# Recognizing a mixed polar and apolar surface with an antibody Fv

A surface that mixes charged side chains, exposed backbone and small apolar patches poses two problems at once: a binder must cover the apolar groups closely, yet compensate the polar ones for the water they lose. Here an antibody Fv faces such a site on the plasmid-encoded fimbriae regulatory protein of Enterobacteriaceae.

Target sequence: MSESIVTKIISIVQERQNMDDGAPVKTRDIADAAGLSIYQVRLYLEQLHDVGVLEKVNAGKGVPGLWRLL

Starting Fv: VH: QVQLVQSGAEVKKPGASVKVSCKASGYTFKGYDIHWVRQAPGQGLEWMGYISPRFGITKYAQNFQDRVTMTRDTSISTAYMELSRLRSDDTAVYYCARFPGYYPPSTNSDYWGQGTTVTVSS VL: DIVMSQSPSSLSASVGDRVTITCKSSQSFTFPEVVPKRLAWYQQKPGKSPKLLIYWGSTRASGVPDRFSGSGSGTDFTLTISSLQPEDFATYYCQQRLKLVTFGQGTKLEIK

Backbone model:
């Protein structure tokens, strides 16, 4: 796991949650801000989830994947 | 300044339910998760779950998954924990708490309610 | 679930002593250095709510004296009190936040 990309992703989620009153952040918005494909960013997001940094938020059937910092 | 104030002590019979409230003040309630932790007499701390107030997102410890419901009312900055099908070994002090996290990134302390004693006896 | 095992379960010590309490997790906290370890230490006195001492492995919470320090990595973590004060006699818990939340079983620190 690249440390510079990990730090960038955490910062992106922090900034977007701060701008949106703590709301969980779409995978696509993280990918766009990081300059990564959705596939690439999802690999990092799953790794961060596995170590307790992020939570996946399932808002319901058919809703895009959302992420929030723990 | 940050305070979590819990509802008063409860005495229940086996098979009943209990609902404990946790009223928050001194901060933006929607911004922080509320955790519930219990402690049986003479025993350690046992995490039960949390609620994220903004959207009502919950996660529960596996041991409580089928008996616990955590809710909130953001209009009165209050979180609730309801435990159903009570047994005598649910006798404990129940705490609500706010733990530090990545968001908001400025948290450098925890806050706990005063605890609510729930006694389950025949 | 991640199990947190504390050692010792209890100990007796005198004012001025240096003590070390250990916590071992069933799952490794292996992670890039830029991501803080999700490991905390709490102090609890009889009849009181717990109080945070250390979070993210080694960061002292606001108002916690510098005689309290946390260290460790992987599965093994320690809380050290460099010079015990009378107010430090309490029960201590480690807490993981790697997967949900689990507390250790506690370490009771008593006056010798």
């Amino acid at each position: 796991m690249s440390e510079s990309i990990v730090t960038k992703i955490i910062s992106i989620v922090q900034e977007r949650q701060n701008m949106d009153d703590g709301a969980p952040v779409k995978t696509r918005d993280i990918a766009d801000a990081a300059g990564l494909s959705i596939y690439q960013v999802r690999l990092y997001l799953e790794q961060l989830h596995d170590v307790g940094v992020l939570e996946k938020v399932n808002a319901g059937k058919g809703v895009p994947g959302l992420w929030r910092l723990l | 300044q940050v305070q979590l104030v819990q509802s008063g002590a409860e005495v229940k019979k086996p098979g009943a339910s209990v609902k404990v409230s946790c009223k928050a003040s001194g901060y933006t309630f929607k911004g922080y998760d509320i955790h519930w932790v219990r402690q049986a007499p003479g025993q350690g701390l046992e995490w039960m779950g949390y609620i994220s107030p903004r959207f009502g997102i919950t996660k529960y410890a596996q041991n409580f998954q089928d008996r616990v419901t955590m809710t909130r009312d953001t209009s009165i900055s209050t979180a609730y924990m309801e435990l159903s099908r009570l047994r005598s070994d649910d006798t404990a002090v129940y705490y609500c708490a706010r733990f530090p996290g990545y968001y908001p990134p400025s948290t450098n302390s925890d806050y706990w309610g005063q605890g609510t004693t729930v006694t389950v006896s025949s | 679930d991640i199990v947190m095992s504390q050692s010792p379960s209890s100990l007796s010590a005198s004012v001025g002593d240096r003590v070390t309490i250990t916590c071992k997790s069933s799952q490794s906290f292996t992670f890039p250095e830029v991501v803080p370890k999700r490991l905390a230490w709490y102090q609890q006195k009889p009849g009181k709510s717990p109080k945070l001492l250390i979070y993210w492995g080694s960061t002292r919470a606001s108002g916690v004296p510098d005689r309290f320090s946390g260290s460790g990595s992987g599965t093994d973590f320690t809380l050290t009190i460099s010079s015990l004060q009378p107010e430090d006699f309490a029960t201590y818990y480690c807490q993981q936040r790697l997967k949900l939340v689990t507390f250790g079983q506690g370490t009771k620190l008593e006056i010798k």

All structures and outcomes here come from a predictive model and may not reflect real binding. Numbering is sequential along each chain. Binder residues are marked VH or VL; unmarked numbered residues belong to the target. Each variant is compared with the parent sequence, the best design up to that point.

## The VH loops and their polar partners

The variant combining VH D33S and VH Y102E seems, by prediction, to bind far less strongly than the parent sequence. In the parent, VH Asp33 forms a salt bridge with Arg68, while VH Tyr102 lies against Ile10, Val53 and Leu69. The model cannot place the variant reliably. Losing the ion pair and bringing a carboxylate to an apolar patch are both plausible costs.

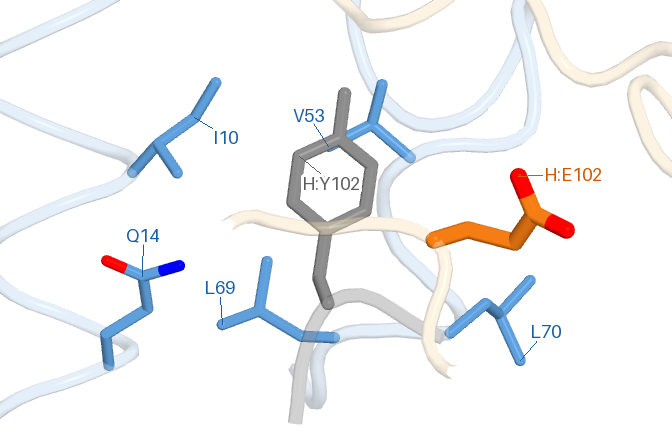
VH Y102E, overlaid on the parent's pose near Ile10, Gln14, Val53 and Leu69, with the old side chain gray, the new one orange and target residues blue. These views use one predicted model apiece and draw its polar contacts as dashes; the text follows the consensus of the predictions, so the two can differ.

Per the model, VH R54K with VH Y103T probably impairs recognition severely. VH Arg54 normally engages both the charge and the backbone of Asp21, and VH Tyr103 hydrogen-bonds to the backbone of Gln17 and Gly22 while covering Asn18 and Leu69. No dependable arrangement emerges for the variant. Lysine lacks arginine's spread of donors and threonine lacks a ring's reach, so either could be responsible.

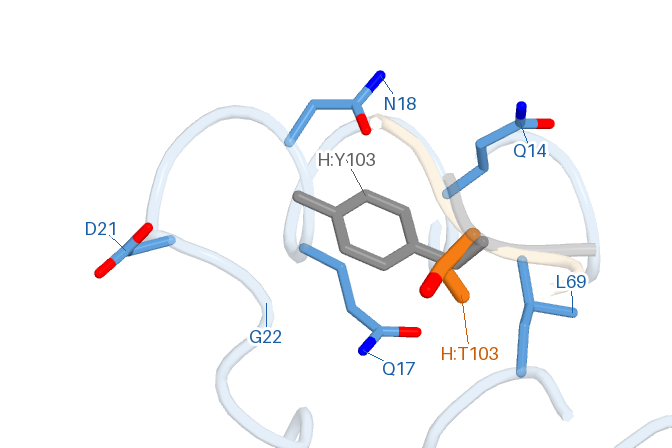
VH Y103T beside Gln17, Asn18, Gly22 and Leu69.

## The VL loop at the target's amino terminus

With VH S52E and VL P32T under evaluation, the resulting Fv is predicted to bind about as tightly as the parent, which is retained. VH Glu52 rests against Arg68, which serine only grazed, while VL Thr32 gives up proline's contact with Met1. VL Val35 takes over from VL Phe31 at Val51. These exchanges may be minor or may cancel.

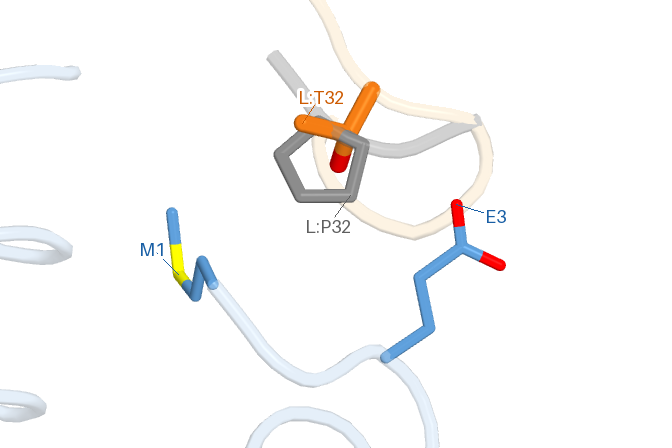
VL P32T near Met1 and Glu3.

The model suggests that VL V34T leaves affinity about where it was. Threonine resembles valine in shape and touches Glu3 just as valine does, so its hydroxyl apparently adds little. The replacement is not kept.

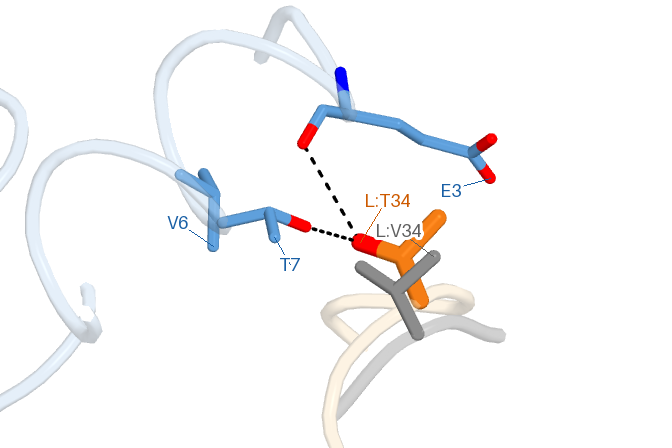
VL V34T alongside Glu3, Val6 and Thr7.

## The loop around Gly22 and the neighboring strands

It seems from the prediction that the variant with VH Y103W and VH P104N binds more strongly than the parent. Tryptophan forfeits tyrosine's hydrogen bonds to Gln17 and Gly22, but preserves its packing and extends it to Asp21. VH Asn104 only brushes Asn18, and VH Arg54 loses its salt bridge. Broader coverage by the indole may outweigh the polar losses, although this variant cannot apportion credit. Both replacements carry forward.

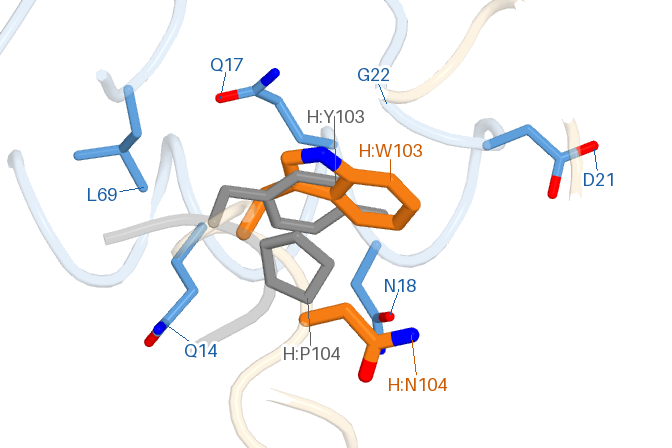
VH Y103W and VH P104N with Gln17, Asn18, Asp21, Gly22 and Leu69.

Per the model, VH F55I with VL V35A probably leaves recognition intact. Isoleucine holds Val57 but not Pro24, and alanine no longer reaches Val53. These contacts appear dispensable in this setting, and the parent stays unchanged.

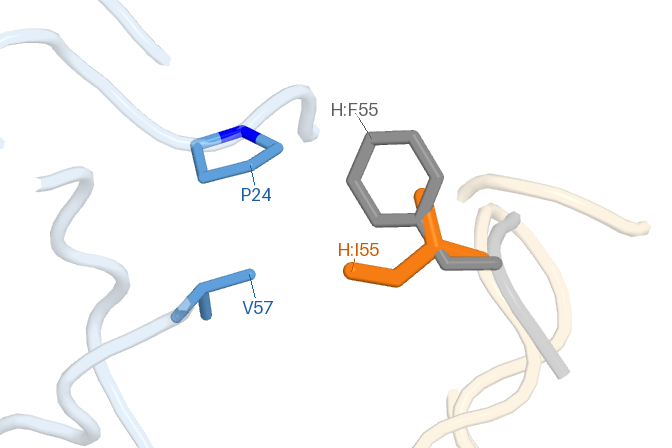
VH F55I next to Pro24 and Val57.

When VH D33R and VH Y50F are evaluated together, the result is a far looser predicted binder. The first puts a positive charge where aspartate paired with Arg68; the second removes the hydroxyl that bonds to Glu55. The variant has no trustworthy modelled position, so repulsion and a lost hydrogen bond remain inferences.

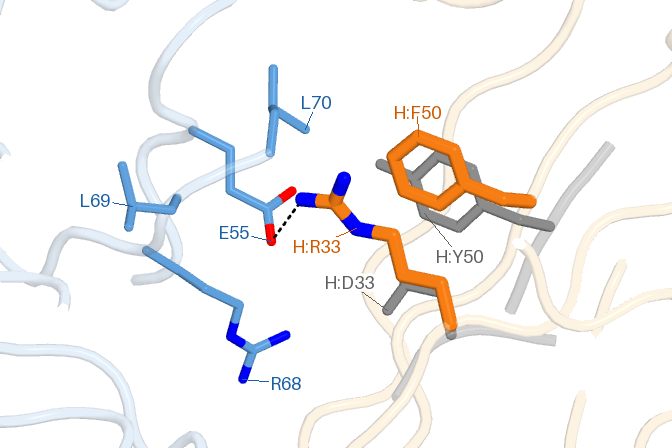
VH D33R and VH Y50F with Glu55, Arg68, Leu69 and Leu70.

The model suggests that VH F55Y leaves affinity higher than before. Tyrosine retains the contacts with Pro24 and Val57 and also reaches Ala59, while VL Val34 shifts from Glu3 to Thr7. No new hydrogen bond appears, so the benefit may come from added reach. VH Tyr55 enters the parent sequence.

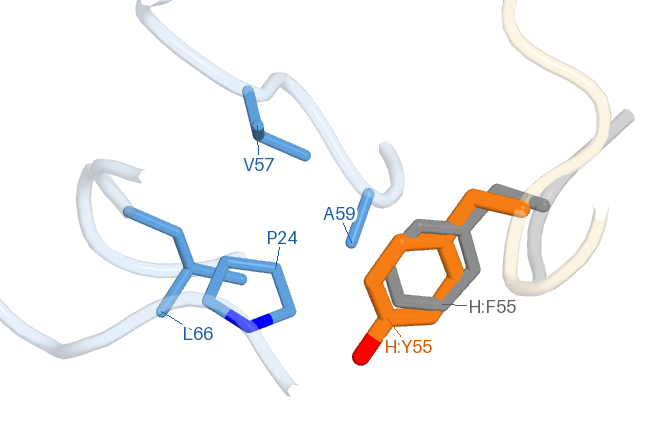
VH F55Y among Pro24, Val57, Ala59 and Leu66.

The variant carrying VH Y50L and VH Y55L seems, as modelled, to bind less strongly than its parent. VH Leu50 cannot supply the hydrogen bond to Glu55, and VH Leu55 keeps Ala59 but releases Pro24 and Val57. A new salt bridge from VH Lys59 to Glu55 apparently fails to compensate.

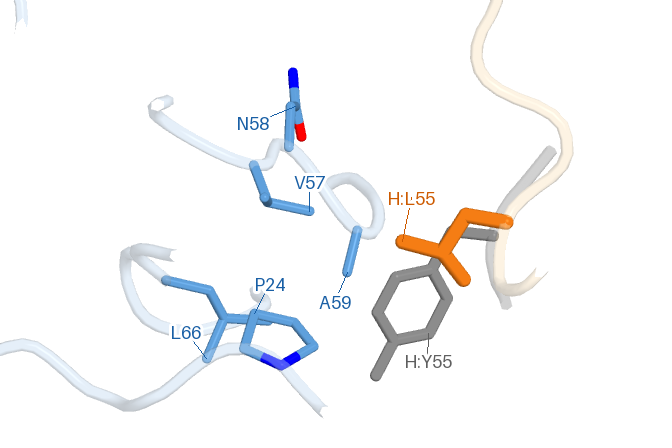
VH Y55L with Pro24, Val57, Asn58, Ala59 and Leu66.

Per the model, VH Y55V alone probably impairs recognition. Where tyrosine spans Pro24, Val57 and Ala59, valine makes no lasting contact, presumably because it is too short.

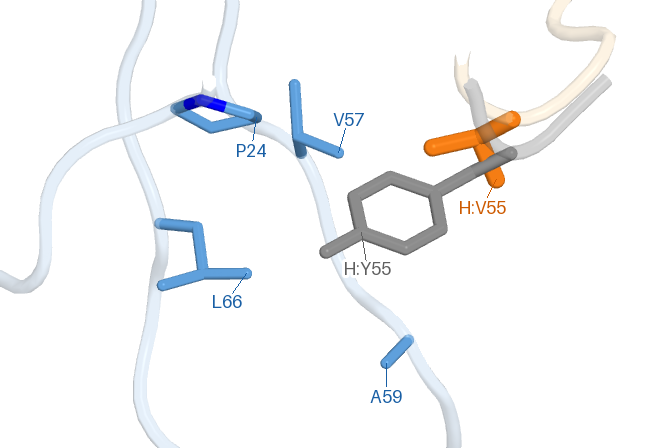
VH Y55V near Pro24, Val57, Ala59 and Leu66.

Evaluated singly, VH W103Y yields a far looser binder in the prediction. The restored tyrosine touches only Leu69, abandoning Gln17, Asn18, Asp21 and Gly22 without recovering its original hydrogen bonds. This isolates the value of tryptophan in the current parent. Tyrosine may sit differently now that its neighbor at VH 104 is asparagine instead of proline.

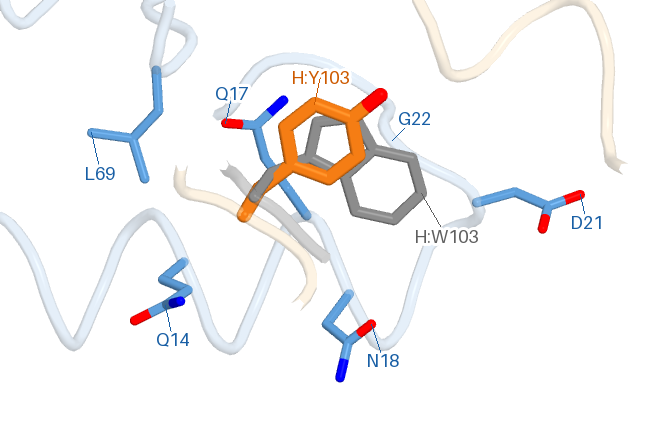
VH W103Y with Gln17, Asn18, Asp21, Gly22 and Leu69.

## Asp21 and the apolar patches

The model suggests that VH G31S with VH Y102F raises affinity. Serine hydrogen-bonds to the backbone of Asp21, a residue that glycine scarcely met. Phenylalanine keeps tyrosine's packing against Ile10 and Leu69 and its main-chain bond to Gln14, implying that the hydroxyl is unnecessary. The serine bond is an attractive explanation, but the replacements are not tested separately. Both are kept.

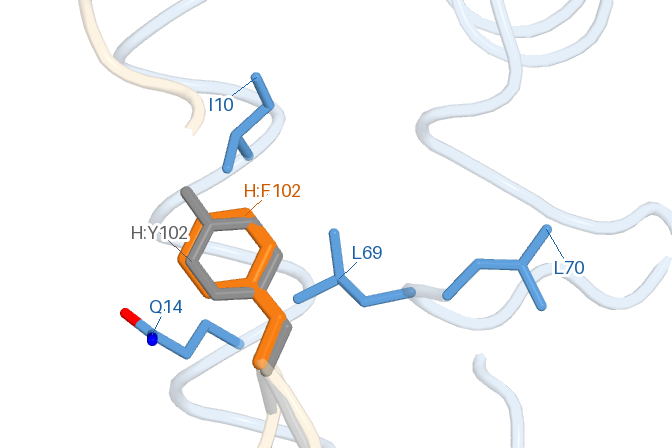
VH Y102F beside Ile10, Gln14, Leu69 and Leu70.

It seems that VH Y55L paired with VL T30P gives stronger predicted binding than the parent. Leucine merely skims Val57, surrendering tyrosine's packing there and at Pro24 and Leu66. However, VL Pro30 meets Val51, whereas threonine had no stable partner; VL Phe31 gains Val6 and Leu48, and VL Leu98 settles against Gly52. Proline may shape its loop well enough to offset the VH losses, though neither replacement is isolated. Both join the parent sequence.

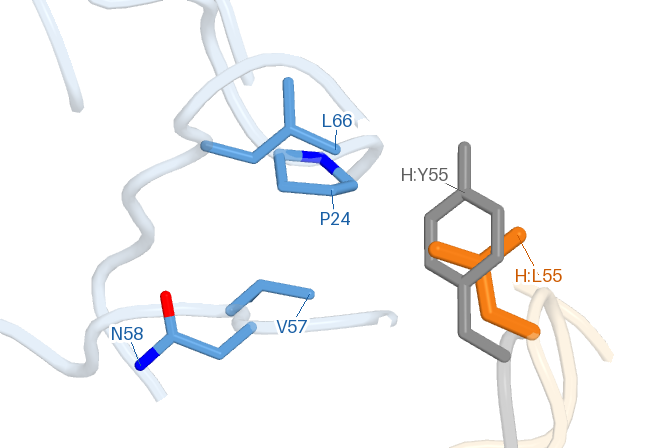
VH Y55L with Pro24, Val57, Asn58 and Leu66.

Per the model, VH S31R probably weakens recognition greatly. Arginine gains a salt bridge with Asp21 but sacrifices serine's bond to its backbone. VH Trp103 also loses Asp21, VL Leu98 its packing against Gly52, and VL Lys99 its bond to the Asp50 backbone. The bulky side chain may displace the Fv, at a cost the ion pair cannot repay.

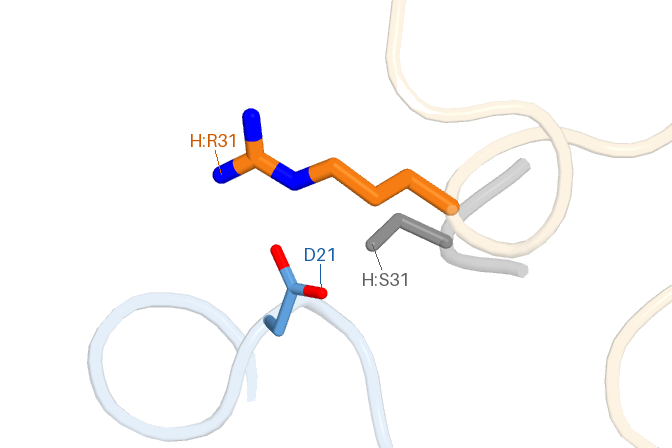
VH S31R next to Asp21.

With VH S31L and VH R54K under evaluation, the Fv is expected to be a far looser binder than its parent. Both positions lose their hydrogen bonds to the Asp21 backbone: leucine hardly reaches the residue, and lysine pairs with its carboxylate instead. VH Trp103 also loses packing against Asn18. Again, charge pairing appears a poor substitute for backbone recognition, although the individual costs are unresolved.

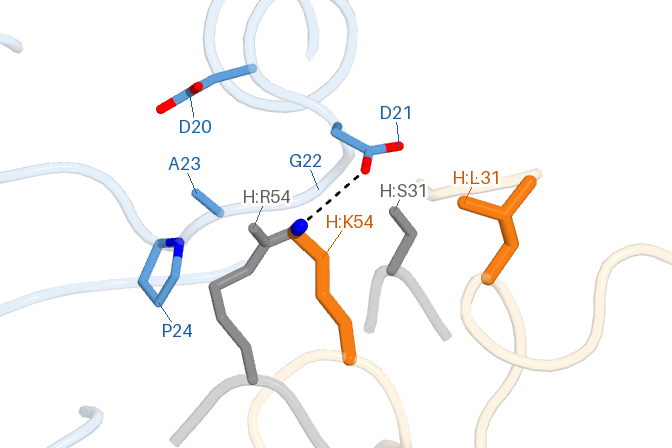
VH S31L and VH R54K along the target segment from Asp20 to Pro24.

## The assembled interface

The best design carries VH G31S, F55L, Y102F, Y103W and P104N, together with VL T30P. It is predicted to bind far better than the starting Fv, with a confidently modelled interface.

Final Fv: VH: QVQLVQSGAEVKKPGASVKVSCKASGYTFKSYDIHWVRQAPGQGLEWMGYISPRLGITKYAQNFQDRVTMTRDTSISTAYMELSRLRSDDTAVYYCARFPGFWNPSTNSDYWGQGTTVTVSS VL: DIVMSQSPSSLSASVGDRVTITCKSSQSFPFPEVVPKRLAWYQQKPGKSPKLLIYWGSTRASGVPDRFSGSGSGTDFTLTISSLQPEDFATYYCQQRLKLVTFGQGTKLEIK

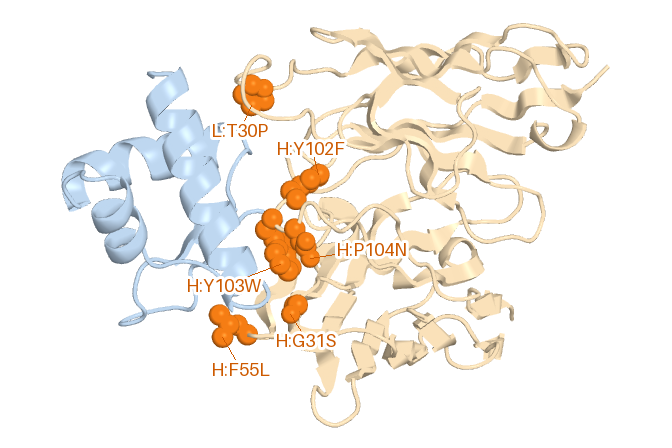
The final complex, with the target pale blue, the binder pale orange and side chains that differ from the start as orange spheres.

The predictions favor aromatic coverage from the third VH loop: tryptophan at VH 103 across Gln17, Asn18, Asp21, Gly22 and Leu69, and a ring at VH 102 that needs no hydroxyl. Around these, they favor donors to the Asp21 backbone, namely a small serine at VH 31 and arginine at VH 54. They also favor keeping VH Asp33 opposite Arg68 and VH Tyr50 opposite Glu55, although the evidence for VH 33, 50, 54 and 102 comes only from paired replacements.

On the VL side, the favored arrangement is apolar, with VL Pro30 at Val51 and VL Phe31 at Val6 and Leu48. VH 55 depends on context: tyrosine is preferred in single comparisons, yet leucine is accommodated alongside VL Pro30. The predictions discourage valine at VH 55, smaller residues at VH 103, bulk at VH 31 and, less directly, charge at VH 102 or a cation facing Arg68. At Asp21, they argue against trading a backbone hydrogen bond for a salt bridge.